The target was an Apple domain-containing protein from Sordariales, possibly just one domain of it: MLLPTLILFFLTLAQAAPSFNFLGIRNLSPADSRRIPSPVQATPVMASSAPECTHGAPASQQGPNATAYPIDGYTKVIPLDNATVSYGVRREWEGSHYVSGPHYLGAGHLTDPYAAFKCQYTCNAEDSCRAYFIQYVSVNTEDEHAECTLYDALLQPEMLVAIANTTIGGGGYDKLCNGTTSELV

The starting design was a helical minibinder of 71 residues: MFTLEDALEFVGDVEEAQIAVRSNANVAREKGIDEATIQRYVDEFERHFAAGDDEQAARALLEFHNLVESQ

The predicted pose of the binder on its target:
């Protein structure tokens, strides 16, 4: 009874996790919603005093990372002091607006456009997500990786604060309003 | 521009593919694309993906992305 229970526990955890053992059963539609947007928790985009989206140039059109990967639904936000390279999100603000993450991306800071590109899809897939933040941690070591964190409010530049030199900020990314005006339409 | 290579990256992993499709559906809905149209594109992707035809699944994902980009 005890040993078989542990095995069943093991199988149960596998089913609760990423359906890995079900890759060979692609013909069966997973009835459980993960492939189809869940209609639950319609994010009430009615922010009280804070906007739910912003206007500006898409991140794919903002300087050095504009050409590698398309990020057309978000605008990049950097610290007020634009010489600041090692930065993170202010801890109290993060605690109030955290949605999910950090999500591990396995990229180093030399592949910044790719991490930010992938994270936009994670934010889009999350109904309450309005912003995401890319941070490279353990920089210049074998353990360096990108982390993506999702938030339910727009990041303001002043929420991006200097931190230890073992990290590099990959930017905040604020959701653009539908009908973004990059220039004349 | 979202390319076929980008779509192939997502299709290579079940969780990433699910995220990409859900992302496109959510963005389409925000842009006012009707649910019947969204479901058609989702179903076309799922048909190829379930069949293990990764190239056609990636092309279906790309076409869904292009729909969303076109508004």
């Amino acid at each position: 009874m005890l040993l078989p229970t542990l095995i069943l526990f093991f199988l149960t955890l596998a089913q609760a996790a990423p359906s890995f053992n079900f890759l060979g059963i692609r013909n069966l539609s997973p009835a459980d919603s993960r492939r189809i947007p869940s209609p639950v928790q319609a994010t009430p985009v009615m922010a009280s005093s804070a906007p739910e989206c912003t206007h500006g140039a898409p991140a794919s059109q903002q300087g050095p990372n504009a050409t590698a990967y398309p990020i057309d639904g978000y605008t990049k936000v950097i610290p007020l002091d634009n010489a600041t390279v090692s930065y993170g999100v202010r801890r109290e603000w993060e605690g109030s607006h955290y949605v999910s993450g950090p999500h591990y991306l396995g990229a180093g800071h030399l592949t910044d456009p790719y991490a930010a590109f992938k994270c936009q899809y994670t934010c889009n897939a999350e109904d309450s997500c309005r912003a995401y933040f890319i941070q490279y941690v353990s920089v210049n070591t074998e353990d360096e990786h990108a982390e993506c964190t999702l938030y339910d409010a727009l990041l303001q530049p002043e929420m991006l604060v200097a931190i230890a030199n073992t990290t590099i900020g990959g930017g905040g990314y604020d959701k653009l309003c539908n009908g973004t005006t990059s220039e004349l339409v | 521009m979202f390319t076929l290579e980008d779509a192939l990256e997502f299709v290579g992993d079940v969780e990433e593919a699910q995220i990409a499709v859900r992302s496109n559906a959510n963005v389409a809905r925000e842009k006012g694309i009707d649910e019947a149209t969204i479901q058609r594109y989702v179903d076309e992707f799922e048909r190829h993906f379930a069949a293990g035809d990764d190239e056609q699944a990636a092309r279906a994902l790309l076409e869904f992305h292009n729909l969303v980009e076109s508004q």

The site centered on a helical stretch of the target bearing Y114, F117, K118, Y121, N124 and A125, with D127 in a loop and K175 on a strand. The binder met it mainly with its first two helices. All the structures and binding effects you'll hear about were computed, and none was measured. Each trial altered the best design so far, which I'll call the template.

Trial 1 made the change D6→V in the binder's first helix, where the aspartate only grazed the target's Y69 and F117. The result was a predicted tighter binder, and it became the template. The binder shifted and V6 packed against F117, probably because a nonpolar side chain suited that ring better than a carboxylate.

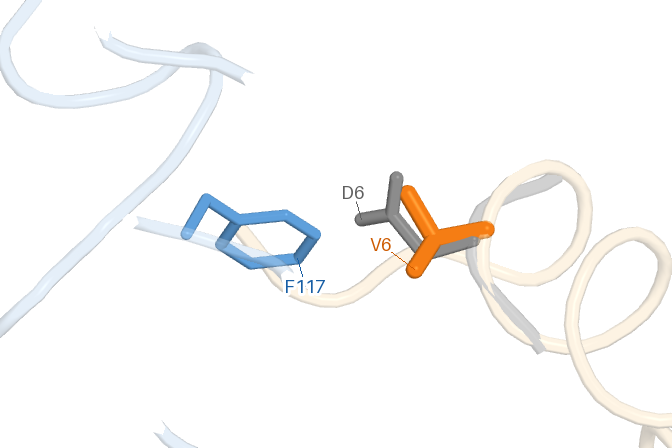
D6→V near target F117, with the old binder laid onto the new pose; in close-ups, old side chains are gray, new ones orange and target residues blue. Here and below, any dashes link polar atoms that lie close in one sampled model; some don't hold up in repeat predictions, and the text doesn't count them.

Trial 2 tried N26→Y in the second helix. The asparagine hydrogen-bonded to the target's D127 and the backbone of N124. With this change, predicted binding was sharply reduced, and the template stayed. No reliable pose emerged, but I'd infer that a bulky ring could not replace the small amide's bonds.

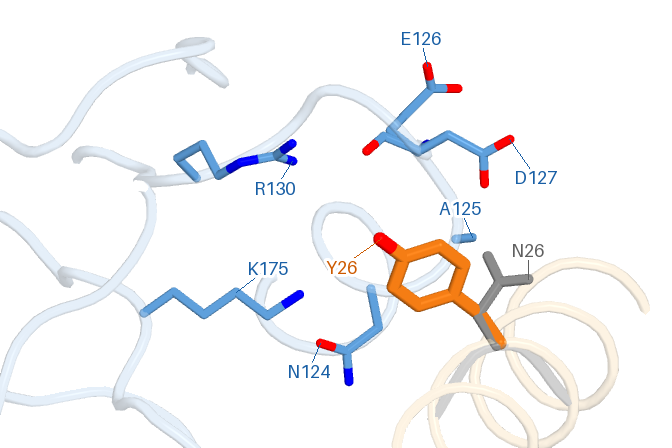
N26→Y laid onto the earlier pose, among target residues including N124, A125 and D127.

Trial 3 combined E15→D, S23→H and N26→F, all in the second helix. E15 had no lasting contact, S23 lay against the target's Y121 and hydrogen-bonded to N124, and N26 made the bonds we just saw. The modelled complex was greatly destabilized, and the changes were dropped. Again there was no dependable pose. The ring at 26 was a suspect, though histidine at 23 might also have crowded the interface.

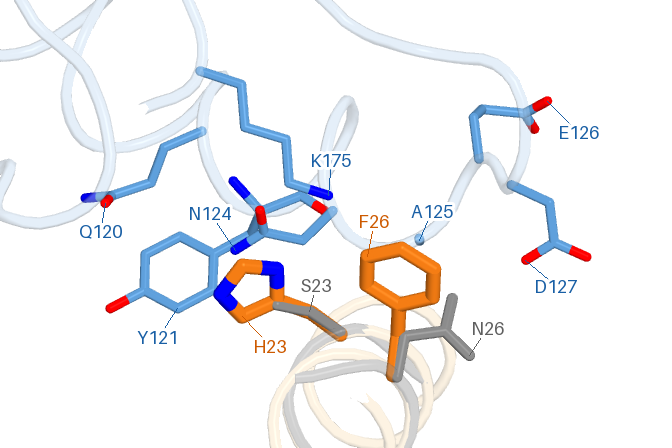
S23→H and N26→F laid onto the earlier pose, near target Y121, N124 and D127.

Trial 4 paired V21→A in the second helix with A50→S in the third. Neither residue held a steady contact with the target. The pair came out roughly neutral for predicted affinity and was not kept. The pose moved, but the new side chains made no steady contact either, which may be why so little changed.

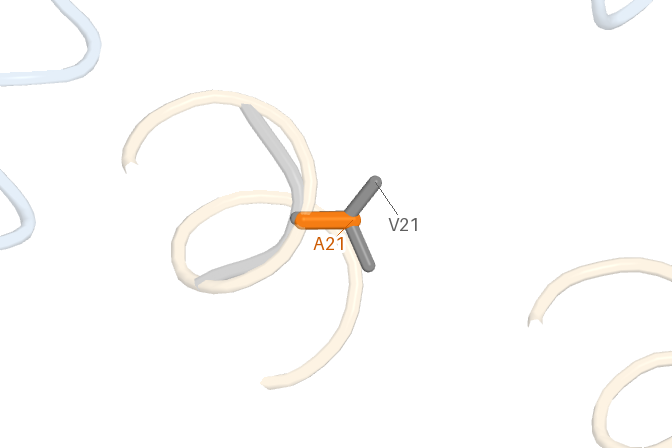
V21→A, with the old binder laid onto the new pose and no target residue near enough to draw.

Trial 5 brought V27→H and A50→F. The valine, in the second helix, rested on the target's N124, while A50 had no regular partner. The computed interface became far weaker, so the template stood. With no trustworthy pose, I can't say whether histidine disrupted the packing on N124 or phenylalanine disturbed the binder's own fold.

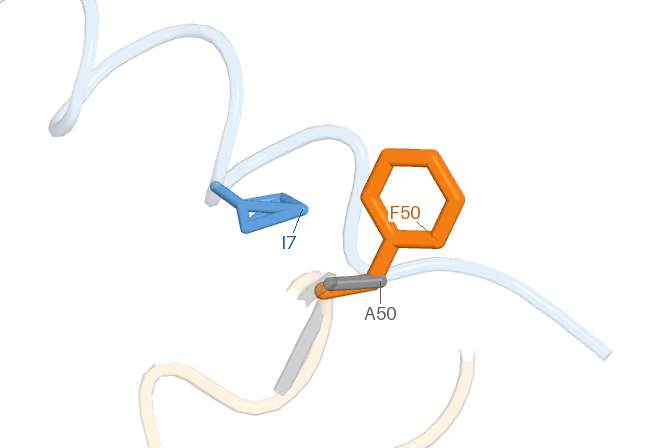
A50→F laid onto the earlier pose, with target I7.

Trial 6 tested E9→H, replacing a first-helix glutamate that hydrogen-bonded to the target's Y114. This gave a predicted looser binder, which was set aside. The pose shifted and H9 found no steady partner, so losing the bond to the tyrosine was the likely cost.

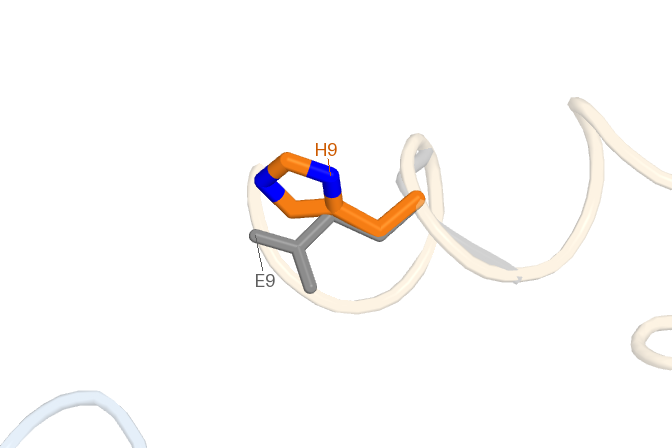
E9→H, with the old binder laid onto the new pose and no target residue within drawing range.

Trial 7 made three changes, F10→L, E16→D and K31→H. In the first helix, F10 packed on the target's K118 and Y121. In the second, E16 formed a salt bridge with K118, and K31 brushed N178. Binding was presumably about maintained, by the prediction, and the template stayed. L10 packed on F117 and Y121, D16 kept the bridge, and H31 skimmed T180 and T181. As the pose shifted, binder F2 left Y121 for P70, and E9 gained packing and a hydrogen bond with Y69. Keeping a hydrophobe at 10 and an acid at 16 seemed to preserve the essentials.

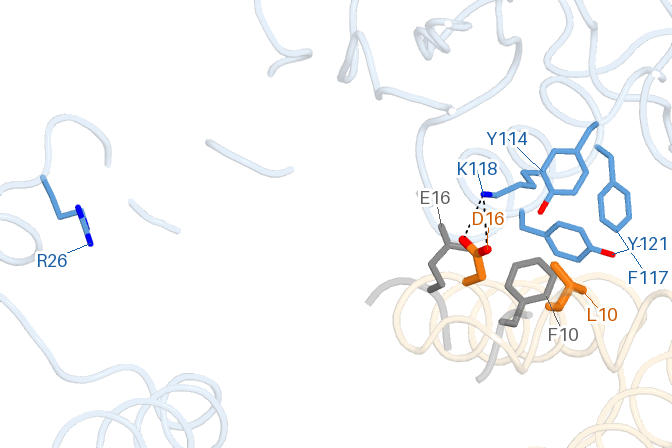
F10→L and E16→D, with target residues including F117, K118 and Y121.

Trial 8 was E16→K, at the glutamate that paired with the target's K118. It strongly destabilized the predicted complex and was discarded. K16 had no stable contact, and in the shifted pose binder E9 took over the bridge to K118 while V6 came off F117. Placing a positive charge by the target's lysine had probably turned attraction into repulsion.

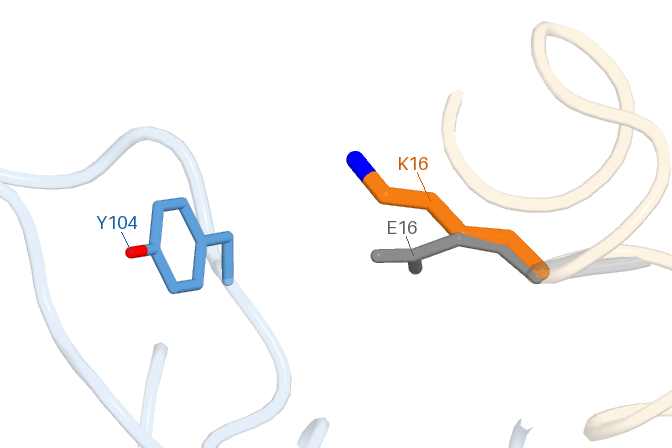
E16→K and target Y104, with the old binder laid onto the new pose.

Trial 9 combined E9→Q, E15→P and F49→Y. E9 bonded to the target's Y114, while E15 and the third helix's F49 had no persistent contacts. Predicted affinity fell steeply, and the template remained. The pose moved, yet Q9 kept the bond and the other two still had no partners, so the contacts didn't explain it. Proline might have distorted the second helix, but it was not tested alone.

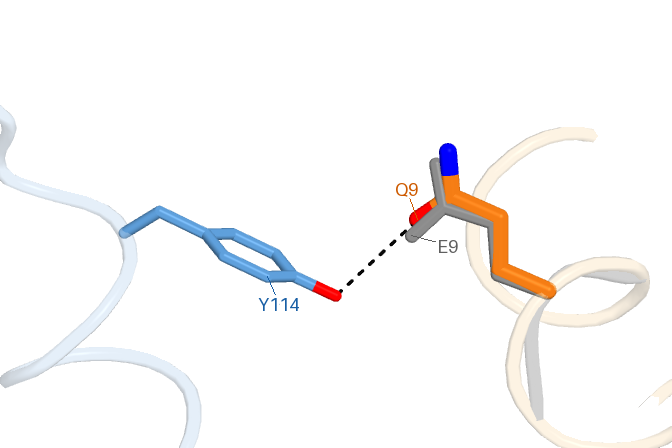
E9→Q beside target Y114, with the old binder laid onto the new pose.

Trial 10 introduced F10→W, E15→M, N26→H and K31→S. F10 lay on the target's K118 and Y121, E15 had no steady partner, N26 bonded to N124 and D127, and K31 just reached N178. The modelled interface became much weaker, and nothing was carried forward. No convincing pose was found. This fitted the earlier trouble with rings at 26, although the larger tryptophan at 10 could also have contributed.

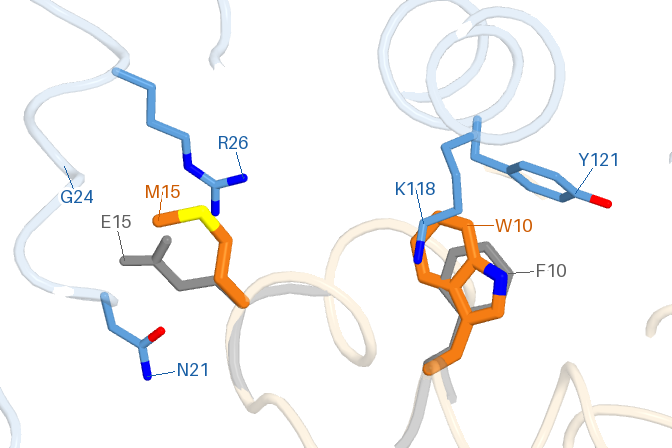
F10→W and E15→M laid onto the earlier pose, near target N21, K118 and Y121.

Trial 11 paired F2→I with A36→E. F2, in the binder's opening loop, packed on the target's Y121, and A36, in the third helix, had no steady contact. The variant was predicted to bind more tightly and became the template. I2 settled on F117, while E36 stayed out of contact. In the new pose, binder F10 also reached F117, and H65 hydrogen-bonded to Y121. Better packing around those rings was a plausible reason, though neither change was isolated.

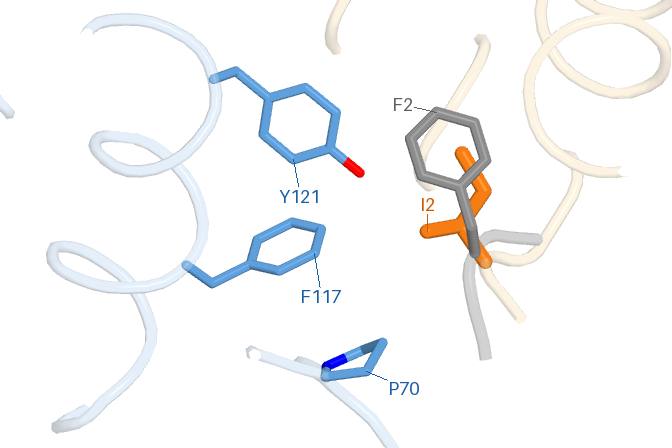
F2→I with target P70, F117 and Y121, the old binder laid onto the new pose.

Trial 12 tried E9→D, shortening the acid that bonded to the target's Y114. Expected binding was essentially maintained, so the template kept its glutamate. With a shift in pose, D9 held the bond to Y114 and added a salt bridge to K118, for no clear benefit. Either acid apparently served here.

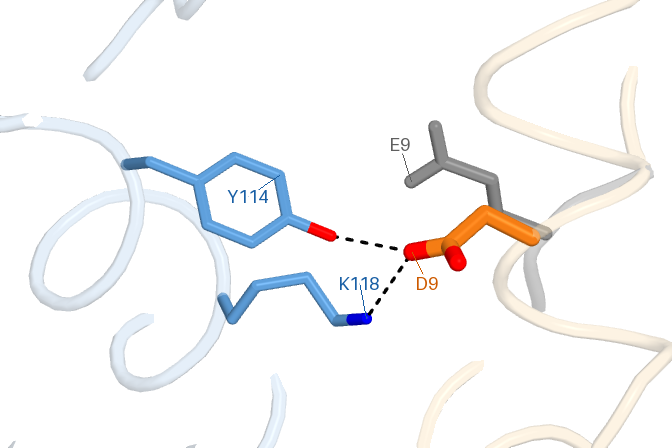
E9→D with target Y114 and K118.

Trial 13 made the change I19→G, at a second-helix residue that packed on the target's Y121. The computed complex was severely destabilized, and the isoleucine stayed. G19 hardly reached Y121 and A125. Binder E16 gained packing on K118 as the pose moved, but hydrogen bonds were lost from R22 to the A125 backbone, N26 to D127, and H65 to Y121. Glycine probably both left a gap and loosened the helix.

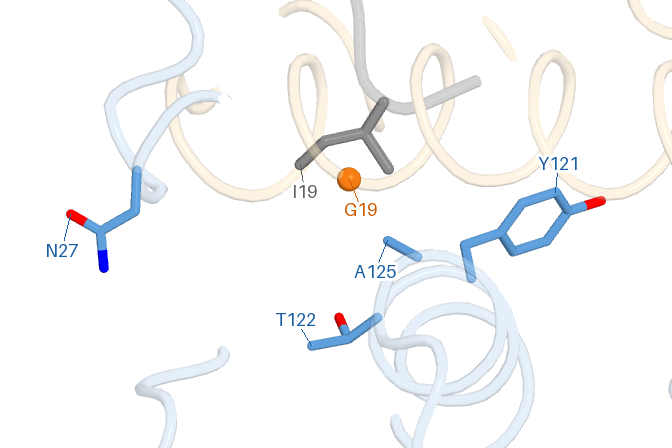
I19→G with target N27, Y121, T122 and A125.

Trial 14 combined M1→Q, A20→F, H65→E and L67→F. The terminal M1 grazed the target's T67 and P70, and A20, in the second helix, grazed Y121. In the fourth helix, H65 packed on Y121 and hydrogen-bonded to it, while L67 had no steady contact. The set enhanced predicted affinity and became the template. The new phenylalanine at 20 packed on Y121, and the other three behaved much like their predecessors. The shifted pose also put binder Q18 against the target's own F20. Fuller coverage of Y121 may have helped, but the four shared the credit.

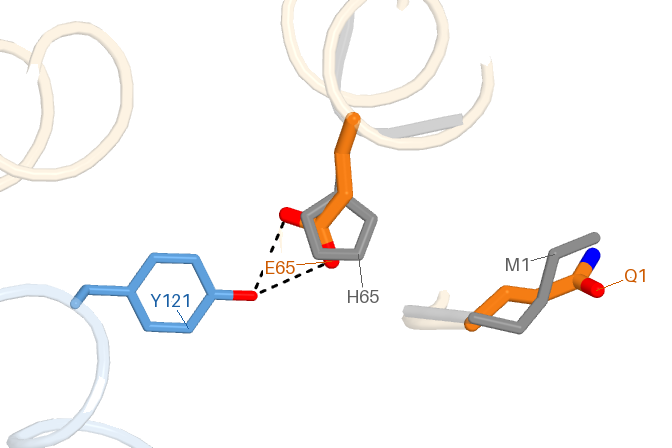
H65→E and M1→Q, with target Y121 drawn and the old binder laid onto the new pose.

Trial 15 tested F20→W, enlarging the binder ring that now lay on the target's Y121. The predicted interface became far weaker, and phenylalanine was retained. W20 still packed on Y121, but the pose moved and binder Q18 lost the target's F20. The indole was perhaps too large to sit there without displacing the binder.

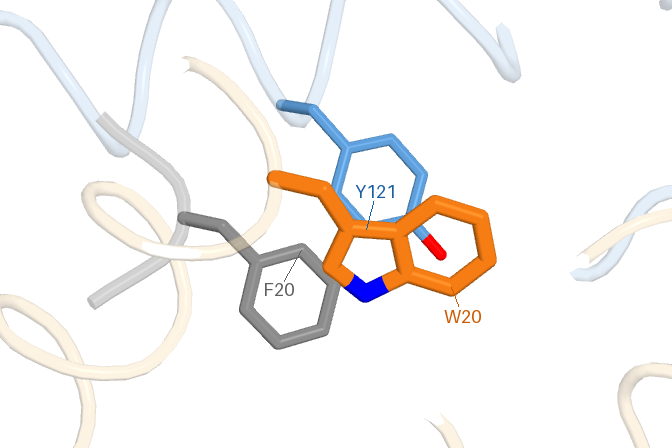
F20→W beside target Y121.

Trial 16 brought R22→V, K31→R and E69→Q. R22, in the second helix, packed on the target's A125, hydrogen-bonded to its backbone and formed a salt bridge with D127. K31 brushed N178, and E69, in the fourth helix, had no steady contact. The result was a predicted tighter binder and the new template. In a shifted pose, V22 kept only the packing on A125, R31 still brushed N178, and Q69 stayed out of contact. These contacts didn't account for the gain, but the arginine's polar bonds were evidently dispensable in this combination.

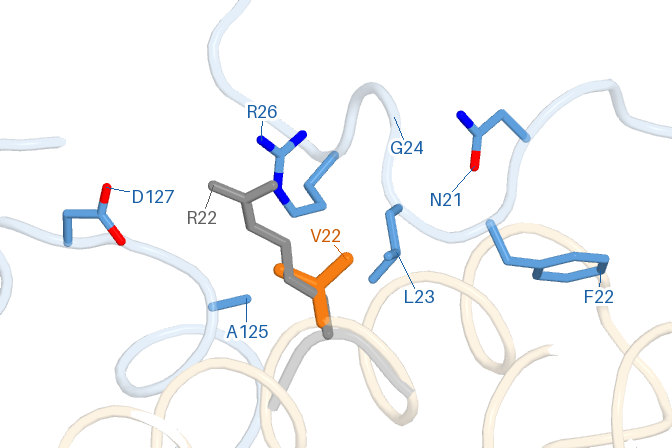
R22→V among target residues including F22, A125 and D127.

That design was the best overall: QITLEVALEFVGDVEEAQIFVVSNANVARERGIDEETIQRYVDEFERHFAAGDDEQAARALLEFENFVQSQ

It carried M1→Q, F2→I, D6→V, A20→F, R22→V, K31→R, A36→E, H65→E, L67→F and E69→Q. Its predicted binding was far better than the starting design's, and its interface was modelled with confidence.

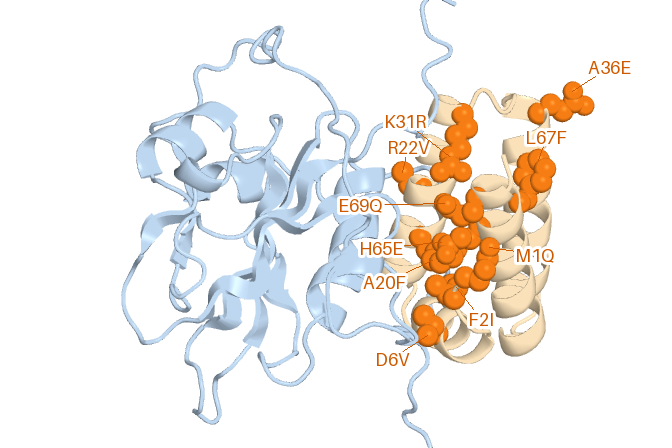
The whole final complex, with the target pale blue, the binder pale orange and side chains that differ from the start as orange spheres.

So what did this target want? The predictions favored nonpolar cover for its exposed rings: binder I2, V6 and F10 on F117, and F10, I19 and F20 on Y121, which also hydrogen-bonded to binder E65. In the final model, binder V14 and F49 packed on the target's F22, and binder V22 and V27 on A125 and N124, respectively.

Around that packing, the predictions favored an acid at binder position 9 for Y114 and another at 16 for K118. They kept the small polar S23 bonded to N124, and N26 bonded to D127 and the backbone of N124 and A125. Binder E30 paired with K175, though it was never varied.

They argued against histidine at 9, a positive charge at 16, glycine at 19, tryptophan at 20 and a ring at 26. Proline at 15, histidine at 23 or 27, and phenylalanine at 50 deserved caution too, though each appeared only alongside other changes.